The antibody Fv discussed here covers a mixed surface on a BrnT family toxin: a cluster of phenylalanines from two helices, a loop carrying asparagine, lysine and proline, parts of the neighbouring strands, and the C-terminal tail. All structures and binding outcomes below come from computational prediction, and none has been measured.

Target sequence: MKFKDLAGFDWNKANKQKNLVKHKVYYKECEEVFFNKPLIFFQDEKHSLKEKRYGVFGQTNNKRLLTIIFTIRNNKVRAISARDQNKKERKQYEQN

Starting Fv: VH: QVQLVQSGAEVKKPGSSVKVSCKASGGSINDDFVIWVRQAPGQGLEWMGRIIPSRGVINYAQKFQGRVTITADKSTTTAYMELSSLRSEDTAVYYCARDLYDIDHDGFVDWGQGTLVTVSS VL: DIQMTQSPSTLSASVGDRVTITCRASQSVRKYVAWYQQKPGKAPKLLIYKASTLESGVPSRFSGSGSGTEFTLTISSLQPDDFATYYCQQMLSLPYTFGQGTKLEIK

Predicted structure:
Amino acid sequence: MKFKDLAGFDWNKANKQKNLVKHKVYYKECEEVFFNKPLIFFQDEKHSLKEKRYGVFGQTNNKRLLTIIFTIRNNKVRAISARDQNKKERKQYEQN
Amino acid sequence: QVQLVQSGAEVKKPGSSVKVSCKASGGSINDDFVIWVRQAPGQGLEWMGRIIPSRGVINYAQKFQGRVTITADKSTTTAYMELSSLRSEDTAVYYCARDLYDIDHDGFVDWGQGTLVTVSS
Amino acid sequence: DIQMTQSPSTLSASVGDRVTITCRASQSVRKYVAWYQQKPGKAPKLLIYKASTLESGVPSRFSGSGSGTEFTLTISSLQPDDFATYYCQQMLSLPYTFGQGTKLEIK
Repeated sequence: MKFKDLAGFDWNKANKQKNLVKHKVYYKECEEVFFNKPLIFFQDEKHSLKEKRYGVFGQTNNKRLLTIIFTIRNNKVRAISARDQNKKERKQYEQN
Repeated sequence: QVQLVQSGAEVKKPGSSVKVSCKASGGSINDDFVIWVRQAPGQGLEWMGRIIPSRGVINYAQKFQGRVTITADKSTTTAYMELSSLRSEDTAVYYCARDLYDIDHDGFVDWGQGTLVTVSS
Repeated sequence: DIQMTQSPSTLSASVGDRVTITCRASQSVRKYVAWYQQKPGKAPKLLIYKASTLESGVPSRFSGSGSGTEFTLTISSLQPDDFATYYCQQMLSLPYTFGQGTKLEIK
């Protein structure tokens, strides 16, 4: 999947506040990840049985390493969660 | 291939501003990064900033923050770089370049011809 | 900012020689290094990206290697057309800094 083909981001008040409160991730940081290489996309098989969910490992403008789980609706990214990468994810991200 | 054509050379006085244009033809740059790089005479390359015109995503190198403004006009497929409060050390060739918004590619694939800006009293 | 340091600053070689230019990063940039060729009065031209991937249309005598902090550009058999200045660039972290350049002179 090419991010270039997506129309942008689908934010609402609830998902902006959830990631900020729970993980200290501002929604603009989540957006930054999609514009900073390197990016590693994967499919979230745990939740893909009913609605396709995707993940990305990437970095913000200030080099904060994030994992973002998202779905695609109406050709837009809908972030489900955005959080700091754990140790295993950082290792996987660094191998690319 | 996309061709990038820049505005012509300029001679400026210290303290003034310059605005360099970069027009794309043979394709659109609106969904890719347009990059600005400068090169002082006999010196190396210096990354200044970038924009994705269609999304309004802009980043500046900290060295230029507060003096540089990068903009774009999507309808004419033209990007602009404006540098204010010019000093003699800003004398350089200013390049625009294209960095594909593609996770499988890095590096600047298309370059404008360069615009010489000379700052002298 | 990540600093990129090239060596040597100037390299003299003959047609047919194998030449190697080295680039060192001040901290790990993993594989995210690009190499450019620039001839006098011309814009730079991308040769290699992601340390070792050859850009389309670039002759196969050019190759790159390295990861982490040490990177090399190799020309396996120098041609007259290869007289130029070469730059490395890290592409991991903004701002995407360049090395200071290596001028390749033909003897």

Numbering runs sequentially along each chain, not by an antibody scheme. Each round is built on and compared with the baseline, meaning the best design so far, and its replacements carry forward only if it becomes the new baseline.

## Round 1: heavy-chain R50H/I52V

In CDR-H2, R50 hydrogen-bonds to target N36 and I52 rests against target F35. The double replacement ranks far worse. No reliable binding mode emerges. Both side chains get shorter and may no longer reach their partners, but their effects cannot be separated.

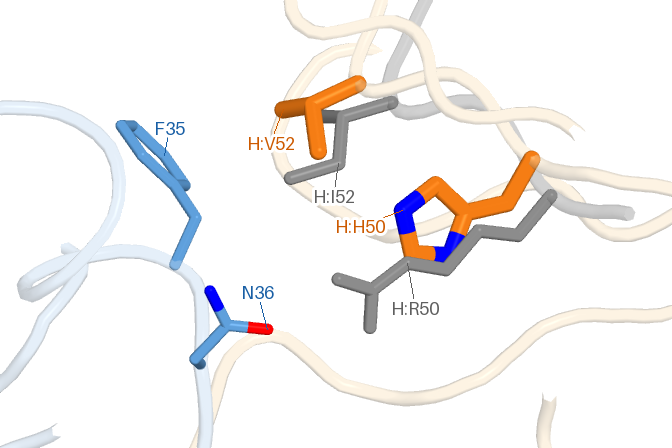
Heavy-chain R50H/I52V beside target F35 and N36, with old side chains gray, new ones orange and target residues blue. The close-ups each come from a single predicted structure, whose polar contacts are dashed; the text follows the consensus of the predictions, so the two can differ.

## Round 2: heavy-chain Y101V/light-chain R30Y

Y101 in CDR-H3 sits among target F3, F34 and F35 and hydrogen-bonds to the F34 backbone. R30 in CDR-L1 lies against target Y93 and E94, bonding to the Y93 backbone. Together, the replacements are predicted to impair binding severely. The Fv cannot be placed with confidence. Valine probably underfills the aromatic cluster, and tyrosine removes a positive charge near the target's C-terminus; either could be responsible.

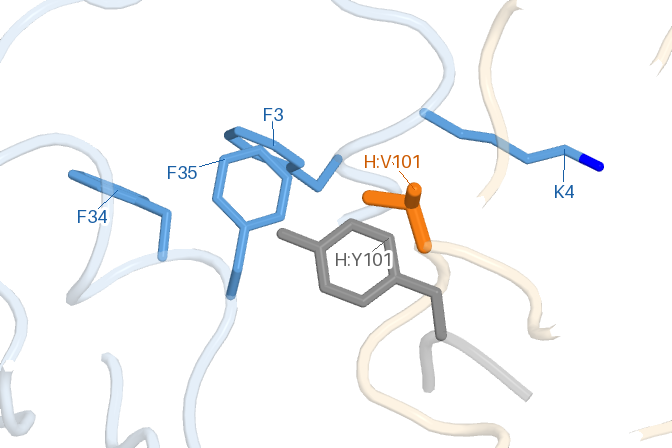
Heavy-chain Y101V with target F3, K4, F34 and F35.

## Round 3: heavy-chain D106E/light-chain R30H

D106 in CDR-H3 forms a salt bridge with target K37, while light-chain R30 holds target Y93 and E94. This pair is computed to be highly unfavorable. The complex is too uncertain to yield contacts. Glutamate's extra carbon may misplace the charge, or histidine may lack arginine's reach.

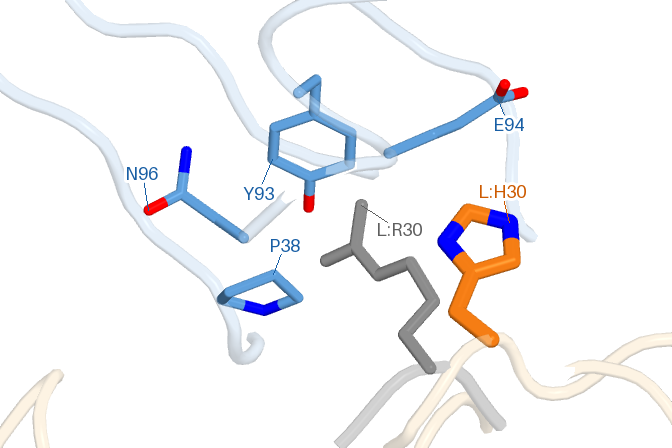
Light-chain R30H with target P38, Y93, E94 and N96.

## Round 4: heavy-chain V57S

V57 in CDR-H2 touches target F35. Serine here is predicted to be very harmful, leaving no dependable docked structure. A small hydroxyl side chain is probably a poor substitute for nonpolar surface beside a phenyl ring.

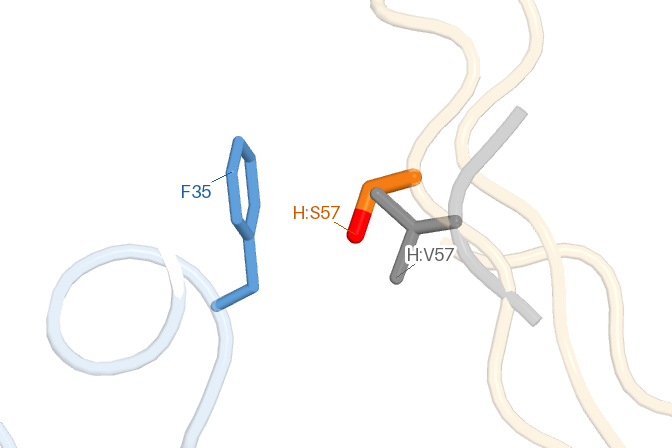
Heavy-chain V57S with target F35.

## Round 5: heavy-chain D99S

D99 in CDR-H3 makes another salt bridge to target K37. The serine variant ranks worse. S99 has no stable target contact, and three other interactions disappear: heavy-chain L100's backbone bond to target K37, light-chain Y32's packing against target N96, and light-chain L94's backbone bond to target K63. The salt bridge may therefore help seat both chains.

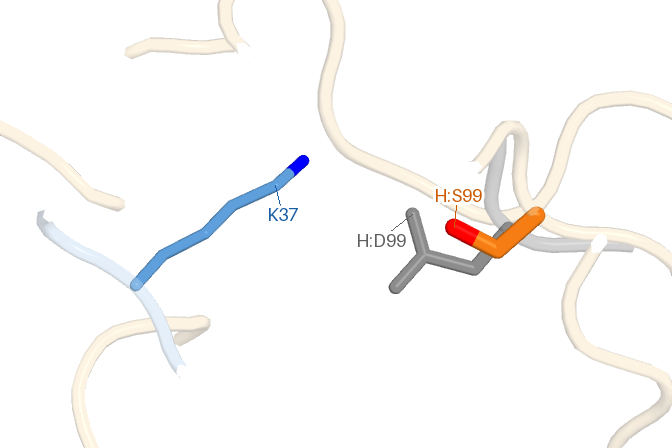
Heavy-chain D99S with target K37.

## Round 6: light-chain L92N

L92 in CDR-L3 leans on target P38, and its backbone hydrogen-bonds to target Q59. The replacement is predicted to be harmless but no improvement, so the baseline stays. N92 keeps the backbone bond and gives up P38, which light-chain R30 now touches. That compensation may explain the tolerance.

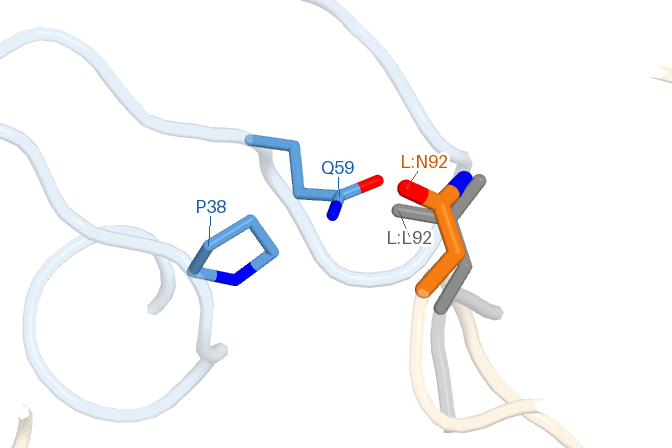
Light-chain L92N with target P38 and Q59.

## Round 7: heavy-chain R50M

Heavy-chain R50, the hydrogen-bond partner of target N36, now changes alone. Methionine is predicted to diminish binding sharply. No trustworthy arrangement of the complex results. Methionine is long but uncharged and donates no side-chain hydrogen bonds, so arginine's guanidinium group seems to matter, consistent with round 1.

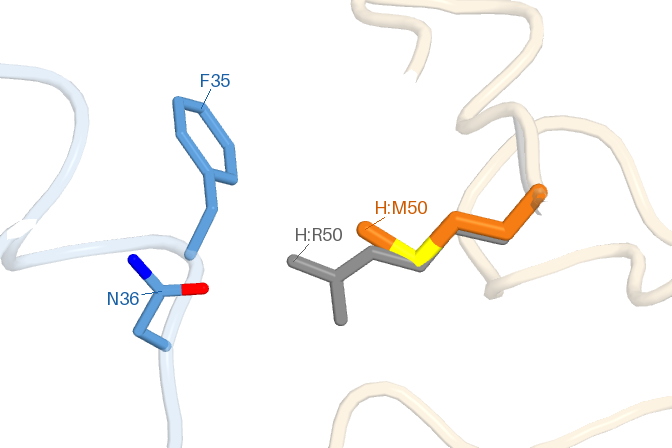
Heavy-chain R50M, laid onto the earlier design's pose, with target F35 and N36.

## Round 8: heavy-chain I52F

I52 in CDR-H2 contacts target F35 with a branched aliphatic side chain. Phenylalanine is predicted to improve binding, and I52F enters the baseline. F52 touches the same residue, so the gain probably reflects a broader, ring-against-ring fit.

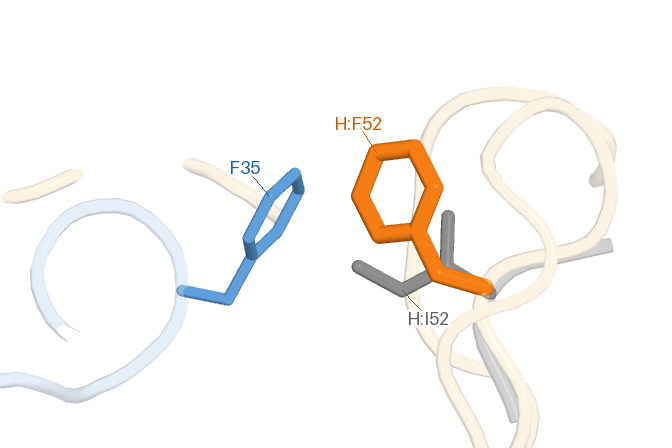
Heavy-chain I52F with target F35.

## Round 9: heavy-chain V57F

Heavy-chain V57 also lies against target F35. With phenylalanine here, the design ranks far worse. Its placement on the target becomes uncertain. There may be too little room for another ring near heavy-chain F52; together with V57S, this suggests a position that suits small nonpolar residues.

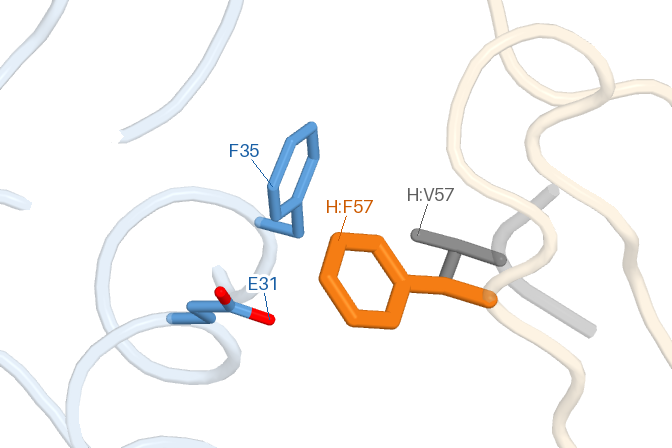
Heavy-chain V57F with target E31 and F35.

## Round 10: heavy-chain V57A/light-chain S93Y

Heavy-chain V57 touches target F35, and S93 in CDR-L3 touches target K63. The combination is computed to be about neutral and is not kept. A57 still reaches F35, light-chain Y93 meets target Q59 and K63, and light-chain L94 picks up target N61. Alanine fits the small, nonpolar pattern, although a loss at one site could mask a gain at the other.

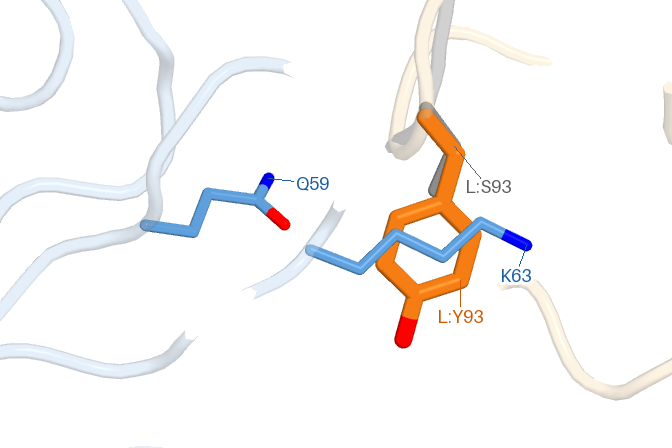
Light-chain S93Y with target Q59 and K63.

## Round 11: heavy-chain I103L/light-chain R30Y

I103 in CDR-H3 rests on target strand residues L39 and F41. In this baseline, light-chain R30 hydrogen-bonds to the backbone of target Y93, E94 and N96 and lies against E94. These replacements are predicted to be very harmful. No convincing complex remains. Every variant lacking R30 has fared badly, which hints that its multiple hydrogen-bond donors matter, but each carries a second replacement, here leucine's different branching.

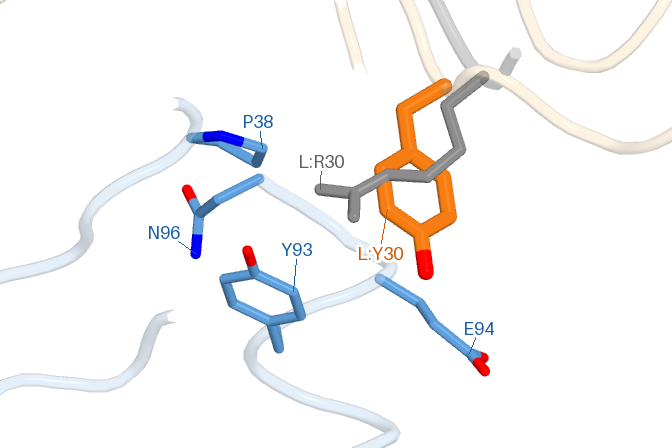
Light-chain R30Y with target P38, Y93, E94 and N96.

## Round 12: light-chain M91R

M91 in CDR-L3 has no consistent contact with the target. Arginine is computed to be favorable, and M91R joins the baseline. R91 makes no lasting contact either, and heavy-chain I103 stops touching target L39. The contacts do not explain this gain.

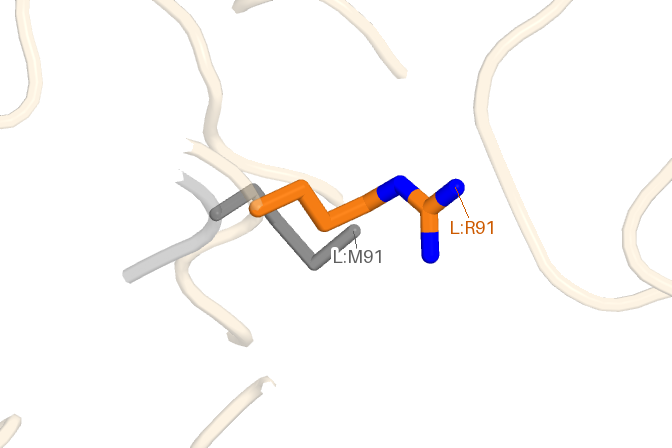
Light-chain M91R, with no target residue close enough to be drawn.

## Round 13: heavy-chain I103D

Heavy-chain I103 now sits against target F3 and F41. Aspartate is predicted to impair binding greatly. D103 holds neither ring, and the heavy chain loses contacts from D31 to target K4, F52 to target A7 and Y101 to target L6. Heavy-chain R55 gains a bond to the L6 backbone, while light-chain R91 ends up near the like charge of target K37. A carboxylate is costly to bury against aromatic rings, which probably unsettles the interface.

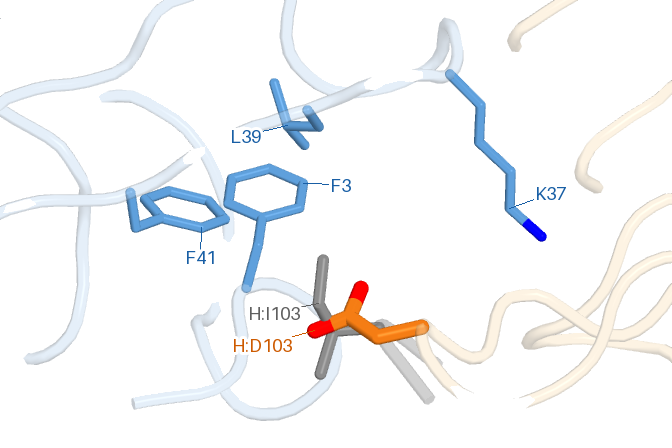
Heavy-chain I103D with target F3, K37, L39 and F41.

## Round 14: heavy-chain D104N/light-chain S93H

D104 in CDR-H3 has no persistent target contact, and light-chain S93 touches target K63. The pair is predicted to boost binding, so both enter the baseline. N104 still lacks a steady partner, whereas H93 keeps K63 and adds a hydrogen bond to target Q59, which tyrosine does not make in round 10. That bond is a plausible cause, but removing D104's charge may also contribute.

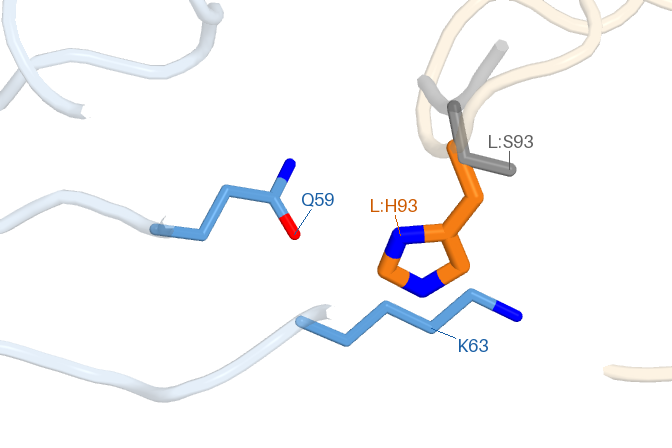
Light-chain S93H with target Q59 and K63.

## Round 15: heavy-chain F33W

F33 in CDR-H1 contacts target F35 in this baseline. The tryptophan variant ranks far worse and is dropped. W33 still touches F35, and heavy-chain D106 regains a salt bridge to target K37. However, heavy-chain R50 loses its bond to the F35 backbone, and heavy-chain R55 no longer rests against target A7. The larger ring probably nudges CDR-H2 out of position.

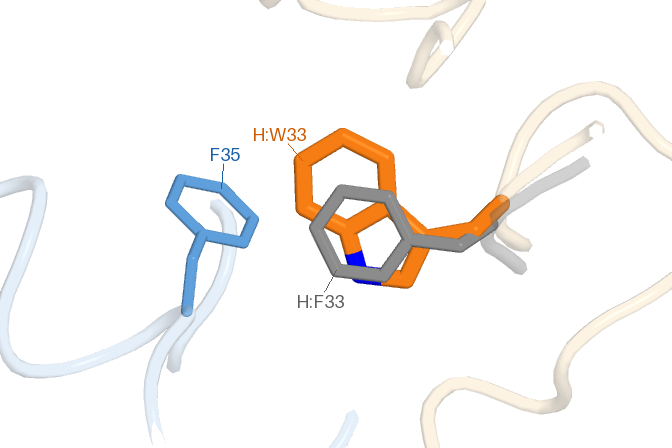
Heavy-chain F33W with target F35.

## The resulting design

The best design is the one from round 14, carrying heavy-chain I52F/D104N and light-chain M91R/S93H. It ranks far better than the starting Fv, and its interface is predicted with confidence.

Final Fv: VH: QVQLVQSGAEVKKPGSSVKVSCKASGGSINDDFVIWVRQAPGQGLEWMGRIFPSRGVINYAQKFQGRVTITADKSTTTAYMELSSLRSEDTAVYYCARDLYDINHDGFVDWGQGTLVTVSS VL: DIQMTQSPSTLSASVGDRVTITCRASQSVRKYVAWYQQKPGKAPKLLIYKASTLESGVPSRFSGSGSGTEFTLTISSLQPDDFATYYCQQRLHLPYTFGQGTKLEIK

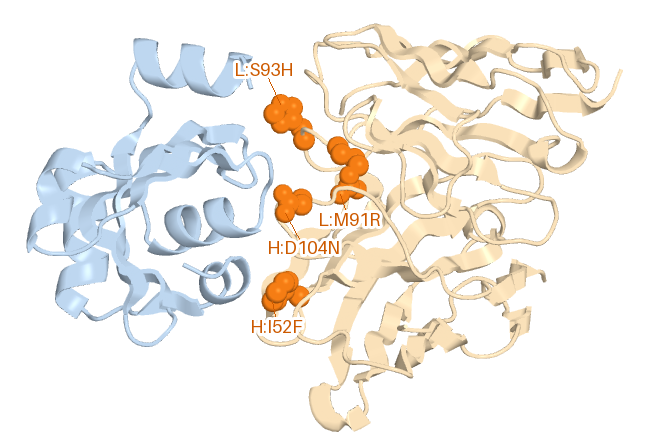
The whole final complex, with the target pale blue, the binder pale orange and side chains that differ from the start as orange spheres.

## What this target wants

The predictions favor a closely fitted, largely nonpolar surround for target F35, built from heavy-chain F33, F52, R55, V57 and Y101. Size preferences are local: phenylalanine over isoleucine at 52, phenylalanine over tryptophan at 33, and something small and nonpolar at 57. Heavy-chain 103 suits a hydrophobic residue facing target F3.

Around that core, they favor hydrogen-bonding groups. Heavy-chain R50 engages target N36 and the F35 backbone, and the CDR-H3 backbone at D102 and H105 holds target K37. Light-chain R30 bonds to the target's tail and light-chain H93 to target Q59, though neither position is tested alone. Light-chain Y32 and L92 cover target P38, with asparagine tolerated at 92, and arginine is favored at light-chain 91 for unclear reasons.

Replacements to avoid, on these predictions, are all clearest in the heavy chain: serine or a bulky ring at 57, tryptophan at 33, an acid at 103, and loss of arginine at 50. Removing the acid at heavy-chain 99 is also unfavorable in the starting design, although its salt bridge is not among the final contacts.